The target is a SHOCT domain-containing protein from Vibrio.

Target sequence: MRKLLSVSLVALLVGCSTKPSHVGEPVHTKDGDEFSIQQVENGFTVAGHYSEYQFVRSSRDGFAGCTNLINNAAKEYAANNGESVSLPKWEDVTVIDHGRDIITAVMNVNCEYTYEYTNASKSTSKVSDLNSLVDLYERGLLTESEFSKAKSKLLEN

Starting minibinder sequence: PLLFGGNFDAKVFYMLEDELLNMAFLGTSDEEIIEDVREAIAFAKENGYTEEYRRMRRALRIYEAAQ

Backbone model:
Amino acid sequence: MRKLLSVSLVALLVGCSTKPSHVGEPVHTKDGDEFSIQQVENGFTVAGHYSEYQFVRSSRDGFAGCTNLINNAAKEYAANNGESVSLPKWEDVTVIDHGRDIITAVMNVNCEYTYEYTNASKSTSKVSDLNSLVDLYERGLLTESEFSKAKSKLLEN
Amino acid sequence: PLLFGGNFDAKVFYMLEDELLNMAFLGTSDEEIIEDVREAIAFAKENGYTEEYRRMRRALRIYEAAQ
């Protein structure tokens, strides 16, 4: 038995099936999906285009798949920048448009989310980074000058 | 009861649209879903959600034709 869920309204623009507008080049995955990333203040926006075969239509499965696509991209991007982000559930991700092709049975979903860098992660990372910095210095992997400079920079954040 | 009285969420519309189109495809019927669909159509019309209204009306016509 399915029940209709009542959730907070996010006004969705009814867009075309075109890719989202952004400054970054799209990245293509092995499965033919794509995403792009645009920097914003204190974070970034990931826009994704997700496709999957569905013999029986399920918009929910499509939304979840698109959410997983952009969450994976966001997690990797943030980690590469030394940052951390909270990952939304599909219910909170913006669906720009979606549809299932009758002939191919392929569900296509365009989704996006704006990820914010977390302050708690920065605080935890600062303590962890300091311990790691001390460990490197004690092992002789940093000069005294490098250690001093890195320590000062870390504590100013 | 189904609630559209809070904030509108188009994902709710799309899941209900899925139910209609799947019922048409599978040859099944569920009067609770049809009542929810009629409420969703009325809500979308009353509040100016034009694309959601058009999509749900189309899905309902497809379902009715399959009966």

All structures and outcomes described here are model predictions, and none has been measured experimentally.

## Trial 1: Asp18→Tyr

The Asp18→Tyr variant is compared with the running best, at this point the starting design, and its predicted binding is far worse. Asp18, in binder helix 1, lies against target Arg57, Ser58 and Ser59, forming a salt bridge with Arg57 and hydrogen bonds to the backbone and side chain of Ser59. With tyrosine, the binder cannot be placed reliably on the target. A bulky, neutral ring probably cannot reproduce the close polar contacts of a short carboxylate.

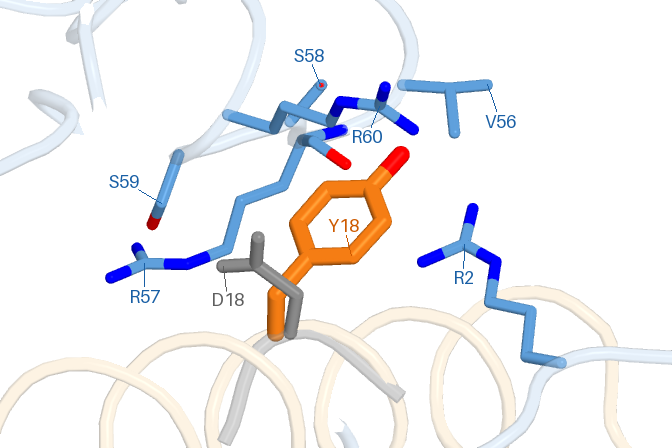
Asp18→Tyr overlaid on the earlier pose, with the old side chain in gray, the new one in orange, and target residues including Arg57, Ser58 and Ser59 in blue. Dashes in these pictures mark polar contacts in a single prediction; the discussion ignores those that don't recur across predictions.

## Trial 2: Asn22→Asp

Owing to Asn22→Asp, the modelled interaction is severely undermined. Asn22, one turn further along binder helix 1, hydrogen-bonds to the backbone of target Arg57, and the variant has no well-defined binding mode. Aspartate is nearly the same size but is charged and lacks the amide's hydrogen-bond donor, which suggests that shape alone is not enough here.

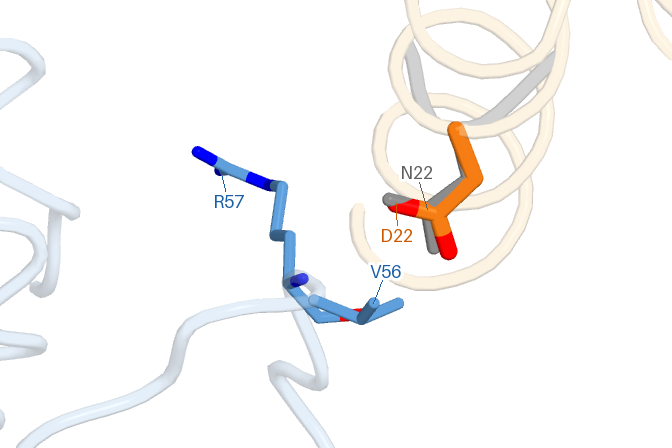
Asn22→Asp overlaid on the earlier pose, beside target Val56 and Arg57.

## Trial 3: Asn7→His

Asn7→His is expected to leave binding about as it is. Position 7 lies in a binder loop, where neither side chain makes a lasting contact with the target. The binder shifts its position without evident benefit, and the substitution is not kept.

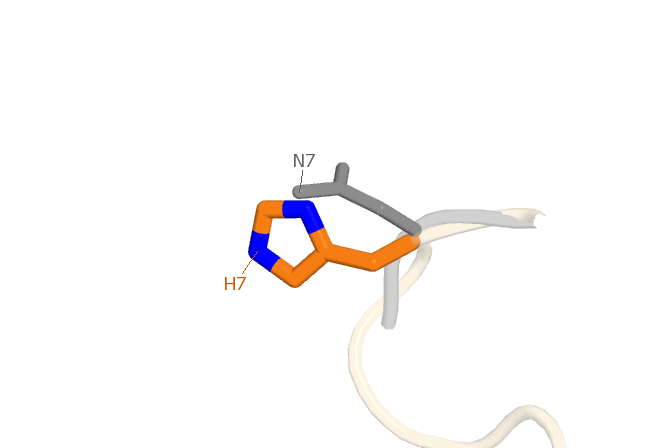
Asn7→His with the old binder overlaid on the new pose and no target residue near enough to show.

## Trial 4: Glu17→Phe and Glu19→Ser

Checked computationally, Glu17→Phe with Glu19→Ser looks like a major downgrade. Both lie in binder helix 1, where Glu17 forms a salt bridge with target Arg57 and Glu19 has no regular partner on the target. The variant yields no dependable complex. Loss of the charge pair is a plausible cause, but the effects of the two substitutions cannot be separated.

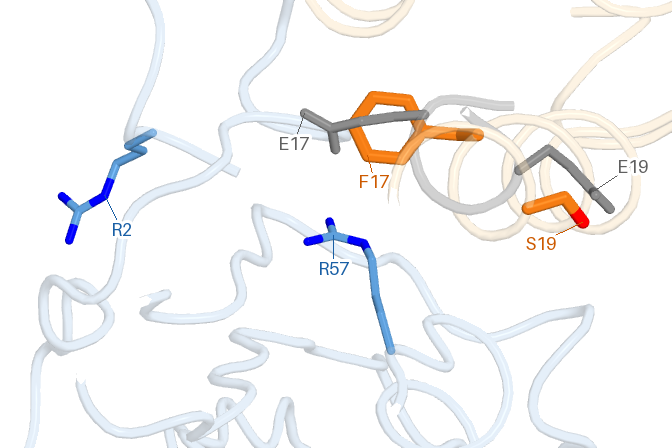
Glu17→Phe and Glu19→Ser, with target Arg2 and Arg57.

## Trial 5: Ala10→Asn and Arg55→Tyr

With Ala10→Asn and Arg55→Tyr, the binder's predicted hold on the target loosens greatly. Ala10, in binder helix 1, does not engage the target, while Arg55, in helix 3, sits near the like charge of target Arg57. Relieving that repulsion might seem helpful, yet the variant's placement becomes uncertain. The contacts do not explain the loss or show which substitution is responsible.

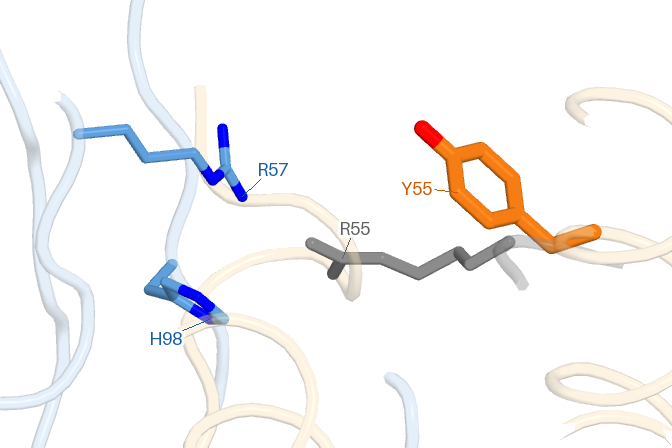
Arg55→Tyr overlaid on the earlier pose, near target Arg57 and His98.

## Trial 6: Leu21→Ile and Glu51→Gln

The binder is modified through Leu21→Ile and Glu51→Gln, and its computed affinity holds steady. Although the pose moves, isoleucine in binder helix 1 rests against target Arg57 as leucine does, so either aliphatic side chain appears to serve. Position 51, in helix 3, makes no consistent target contact before or after. Neither substitution is carried forward.

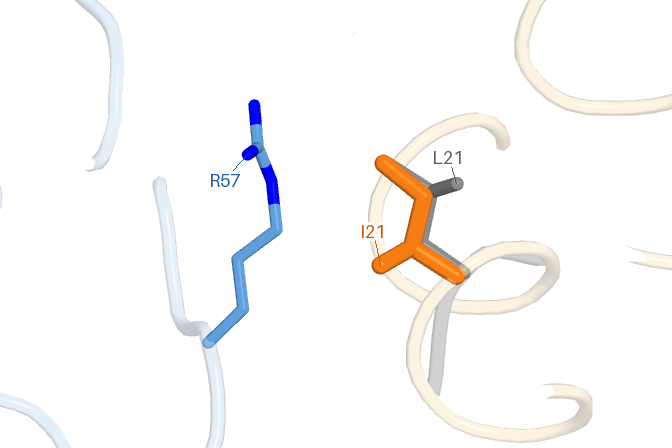
Leu21→Ile beside target Arg57.

## Trial 7: Tyr14→Arg

Assessed against the running best, the Tyr14→Arg variant is predicted to bind worse. Tyr14, in binder helix 1, nestles against target Phe63 and His98, whereas the arginine variant has no clear bound arrangement. These two target rings probably suit an aromatic partner better than a flexible, positively charged one.

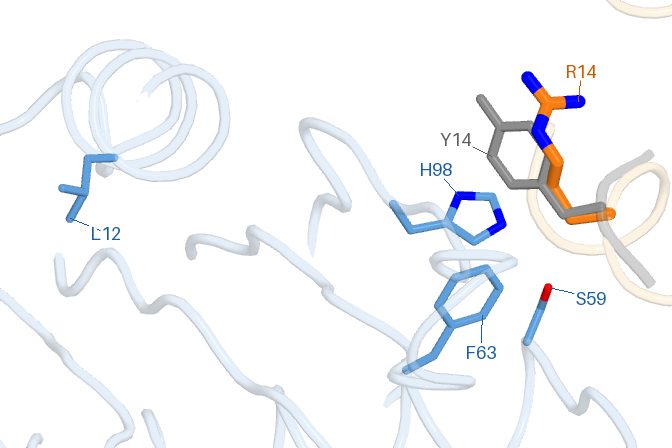
Tyr14→Arg, with target Leu12, Ser59, Phe63 and His98.

## Trial 8: Glu17→Lys

As a result of Glu17→Lys, the predicted interaction is weakened. The salt bridge from binder helix 1 to target Arg57 disappears, and lysine finds no stable partner in its place. The binder also moves: its Tyr14 leaves target Phe63, its Asp18 loses the salt bridge with target Arg57, and its Arg55 is no longer close to that arginine. Reversing one charge thus seems to disturb contacts well beyond the substituted position.

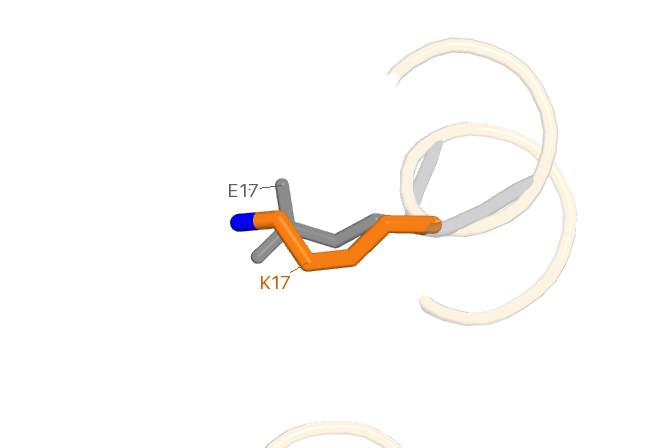
Glu17→Lys with the old binder overlaid on the new pose and no target residue within drawing range.

## Trial 9: Leu3→Val

Leu3→Val is expected to make little difference to binding. The pose changes, but neither residue at this binder loop position stays in contact with the target, which may be why shortening the side chain costs so little. The starting design remains the running best.

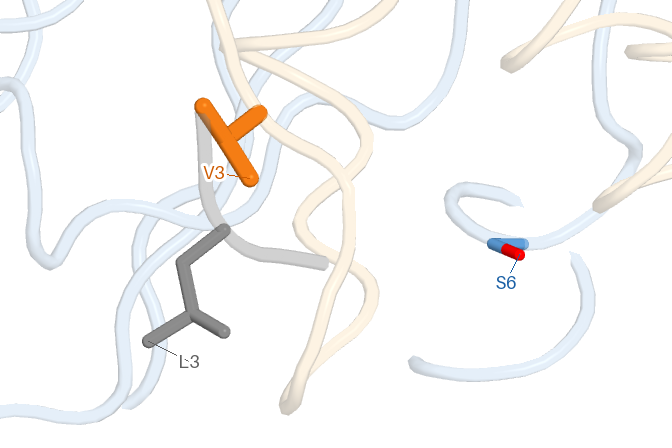
Leu3→Val, with target Ser6.

## Trial 10: Phe25→Asp

Examined in silico, Phe25→Asp looks like an upgrade. Phe25, in binder helix 1, leans on target Phe55, whereas aspartate forms salt bridges with target Arg57 and Arg100. The binder resettles, and its Asn22 gains a hydrogen bond to the side chain of target Arg57. Binder Glu17 and Asp18 give up their salt bridges to that arginine, and binder Arg55 is no longer near its like charge.

A small polar residue appears to suit this basic patch better than a large hydrophobic ring. The gain could come from removing the ring as much as from adding the charge. The variant becomes the running best.

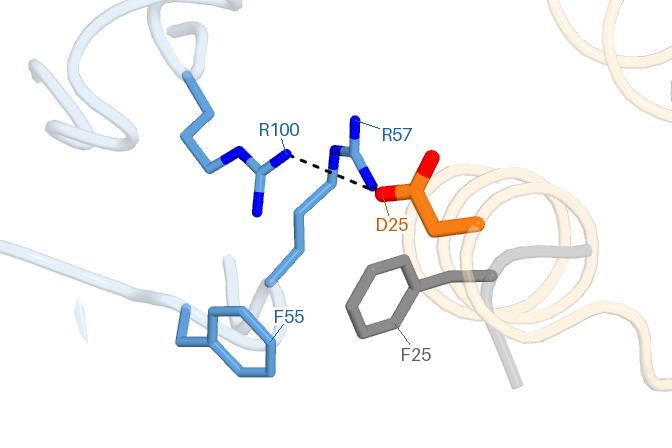
Phe25→Asp, with target Phe55, Arg57 and Arg100.

## Trial 11: Gly5→Lys and Ala10→Pro

With Gly5→Lys and Ala10→Pro, the modelled hold on the target tightens. Neither position 5, in a binder loop, nor position 10, in helix 1, has a persistent target contact in either design, so the contacts offer no explanation. Replacing glycine and introducing proline both restrict a backbone and might steady this region, but neither can be credited alone. Both join Asp25 in the running best.

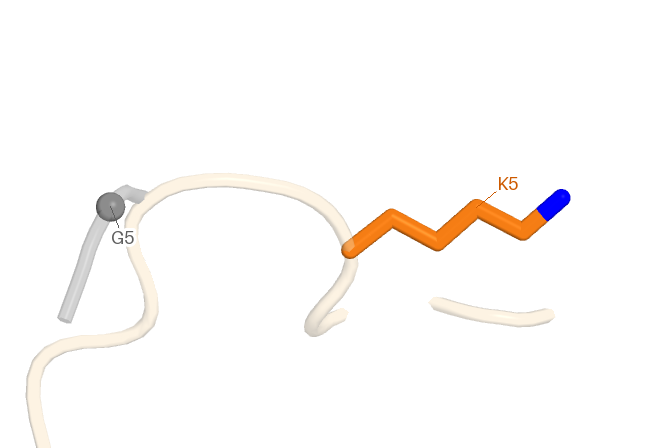
Gly5→Lys with the old binder overlaid on the new pose and no target residue close enough to appear.

## Trial 12: Asp9→Asn

The binder is altered by Asp9→Asn, and its predicted affinity rises. Asp9, in a binder loop, only grazes target Glu91, while asparagine hydrogen-bonds to that residue's backbone. The amide supplies a donor and removes a negative charge near an acidic side chain, either of which could help. Asn9 is carried into the running best.

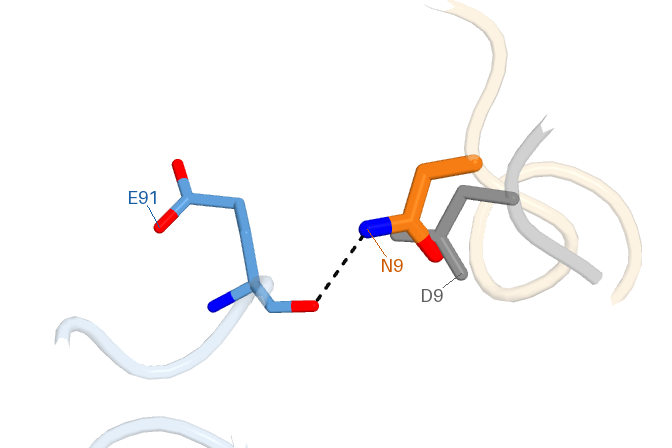
Asp9→Asn beside target Glu91.

## Trial 13: Tyr14→Ser and Arg55→Asp

The variant carrying Tyr14→Ser and Arg55→Asp is weighed against the running best, and its computed binding is far worse. In the running best, binder Tyr14 lies against target Phe63 and His98, and binder Arg55 reaches from helix 3 to hydrogen-bond with the His98 backbone. No trustworthy complex emerges for the variant. Serine is probably too small to replace the ring, and aspartate lacks arginine's reach and donors, although the share of each in the loss is unknown.

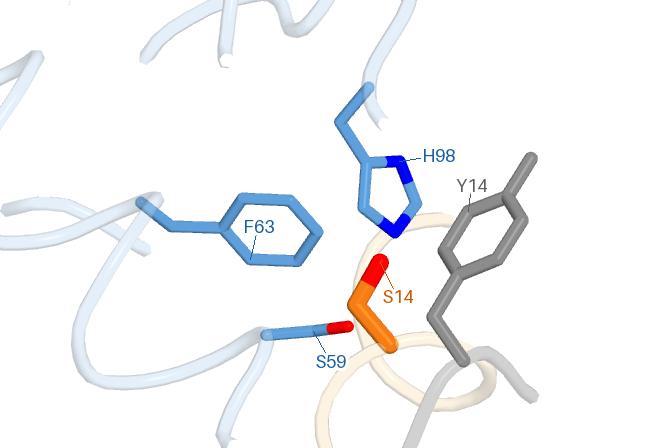
Tyr14→Ser overlaid on the earlier pose, with target Ser59, Phe63 and His98.

## Trial 14: Asp36→Gln and Ile62→Ala

Owing to Asp36→Gln and Ile62→Ala, the computed interaction is badly undermined. Neither Asp36, in binder helix 2, nor Ile62, in helix 3, maintains contact with the target, yet the variant cannot be positioned with confidence. Interface contacts do not account for this. One possibility is that the pair destabilizes the binder's own fold.

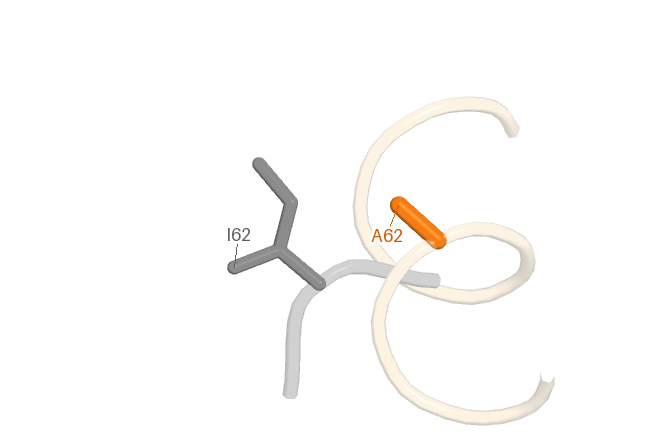
Ile62→Ala overlaid on the earlier pose, with no target residue near enough to show.

## Trial 15: Lys11→Arg

Lys11→Arg is expected to weaken binding sharply. Lys11, in binder helix 1, fits against target Phe63, Trp90 and Glu91 and hydrogen-bonds to the backbones of Glu91 and Val93. Arginine keeps the aromatic contacts and the Val93 bond, but leaves Glu91 and bonds to the Trp90 backbone instead. Binder Asn9 also loses its bond to target Glu91. Since the charge is conserved, the site appears to depend on the size and geometry of the lysine tip.

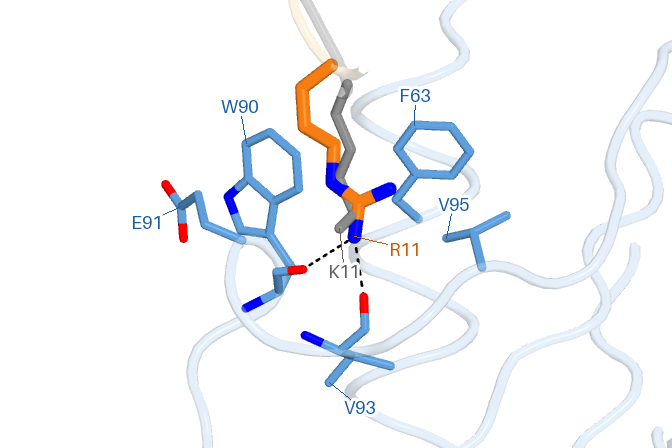
Lys11→Arg, with target Phe63, Trp90, Glu91, Val93 and Val95.

## Trial 16: Asn22→Gln

Evaluated computationally, Asn22→Gln looks like a steep downgrade. In the running best, binder Asn22 touches target Val56 and Arg57 and hydrogen-bonds to both the backbone and side chain of Arg57. Glutamine retains the amide but adds a methylene, and the bound arrangement becomes unclear. Together with Asn22→Asp, this suggests that the position needs both an amide and a short reach.

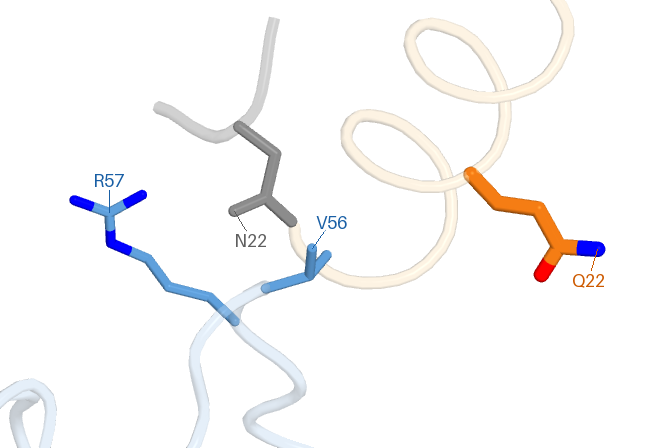
Asn22→Gln overlaid on the earlier pose, beside target Val56 and Arg57.

## Trial 17: Asp25→Ser

With Asp25→Ser, the binder's predicted hold is essentially unchanged. The salt bridges to target Arg57 and Arg100 vanish, and serine makes no lasting contact. As the pose shifts, binder Glu17 and Asp18 regain their salt bridges with target Arg57, and binder Arg55 again lies near it. That target arginine also loses a backbone hydrogen bond with binder Leu21 and its side-chain bond with binder Asn22.

The restored charge pairs may offset the losses, implying that a charge at position 25 is dispensable. The running best keeps Asp25.

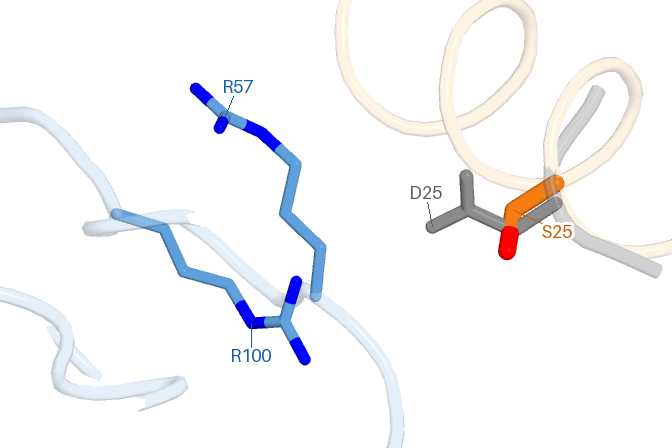
Asp25→Ser, with target Arg57 and Arg100.

## Trial 18: Glu17→Asn

The binder is changed through Glu17→Asn, and its modelled affinity falls steeply. In the running best, binder Glu17 only brushes target His98, yet the variant has no reliable placement. So slight a contact does not explain the result. Every variant that replaces this glutamate fares worse, so its charge may complement the basic target surface at a distance, or it may help to stabilize helix 1.

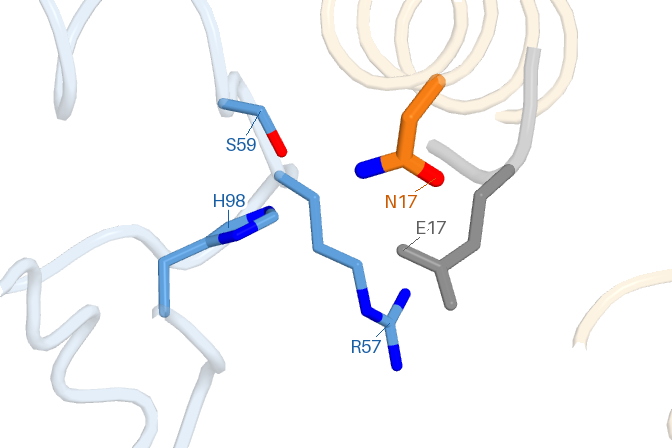
Glu17→Asn overlaid on the earlier pose, with target Arg57, Ser59 and His98.

## Overall best design

The best design of the series is that of trial 12, which carries Gly5→Lys, Asp9→Asn, Ala10→Pro and Phe25→Asp. It is predicted to bind far better than the starting design, and its interface is modelled with confidence.

Final sequence: PLLFKGNFNPKVFYMLEDELLNMADLGTSDEEIIEDVREAIAFAKENGYTEEYRRMRRALRIYEAAQ

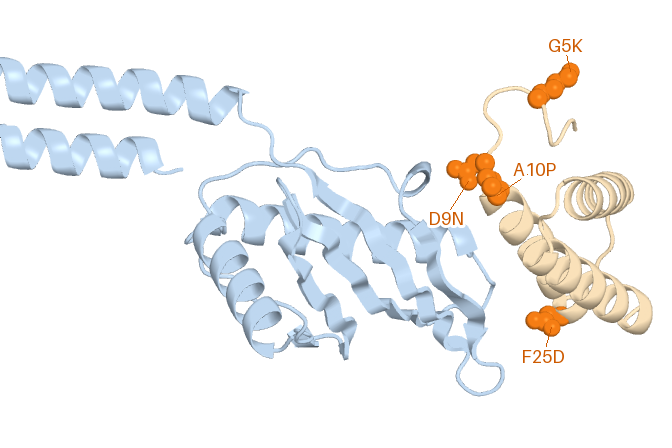
The whole final complex, with the target in pale blue, the binder in pale orange and the side chains that differ from the start as orange spheres.

## What the target wants from a binder

The predictions favor an interface carried mainly by binder helix 1. At one end, they favor lysine at position 11, lying against target Phe63 and Trp90 and bonding to the backbones of Glu91 and Val93, with a neutral amide at loop position 9 also bonding to Glu91. In the middle, an aromatic residue at position 14 meets target Phe63 and His98. Binder Met15 contacts target Arg60 and Trp90, although no trial tests alternatives to it.

Around target Arg57 and Ser59, the predictions favor short polar side chains: aspartate at binder position 18, asparagine at 22, and aspartate or serine rather than phenylalanine at 25. Leucine or isoleucine serves at 21, and glutamate is preferred at 17. Binder Lys5 and Pro10 are supported only as a pair, and binder Arg55, which bonds to the backbone of target His98, is never varied alone.

The predictions disfavor a bulky ring at position 18, loss of the ring at 14 and loss of the acid at 17. They also disfavor seemingly conservative replacements at 11 and 22, where hydrogen bonds to the target backbone probably demand an exact fit. Even positions without target contacts call for care, since substituting binder Asp36 and Ile62 together greatly weakens predicted binding.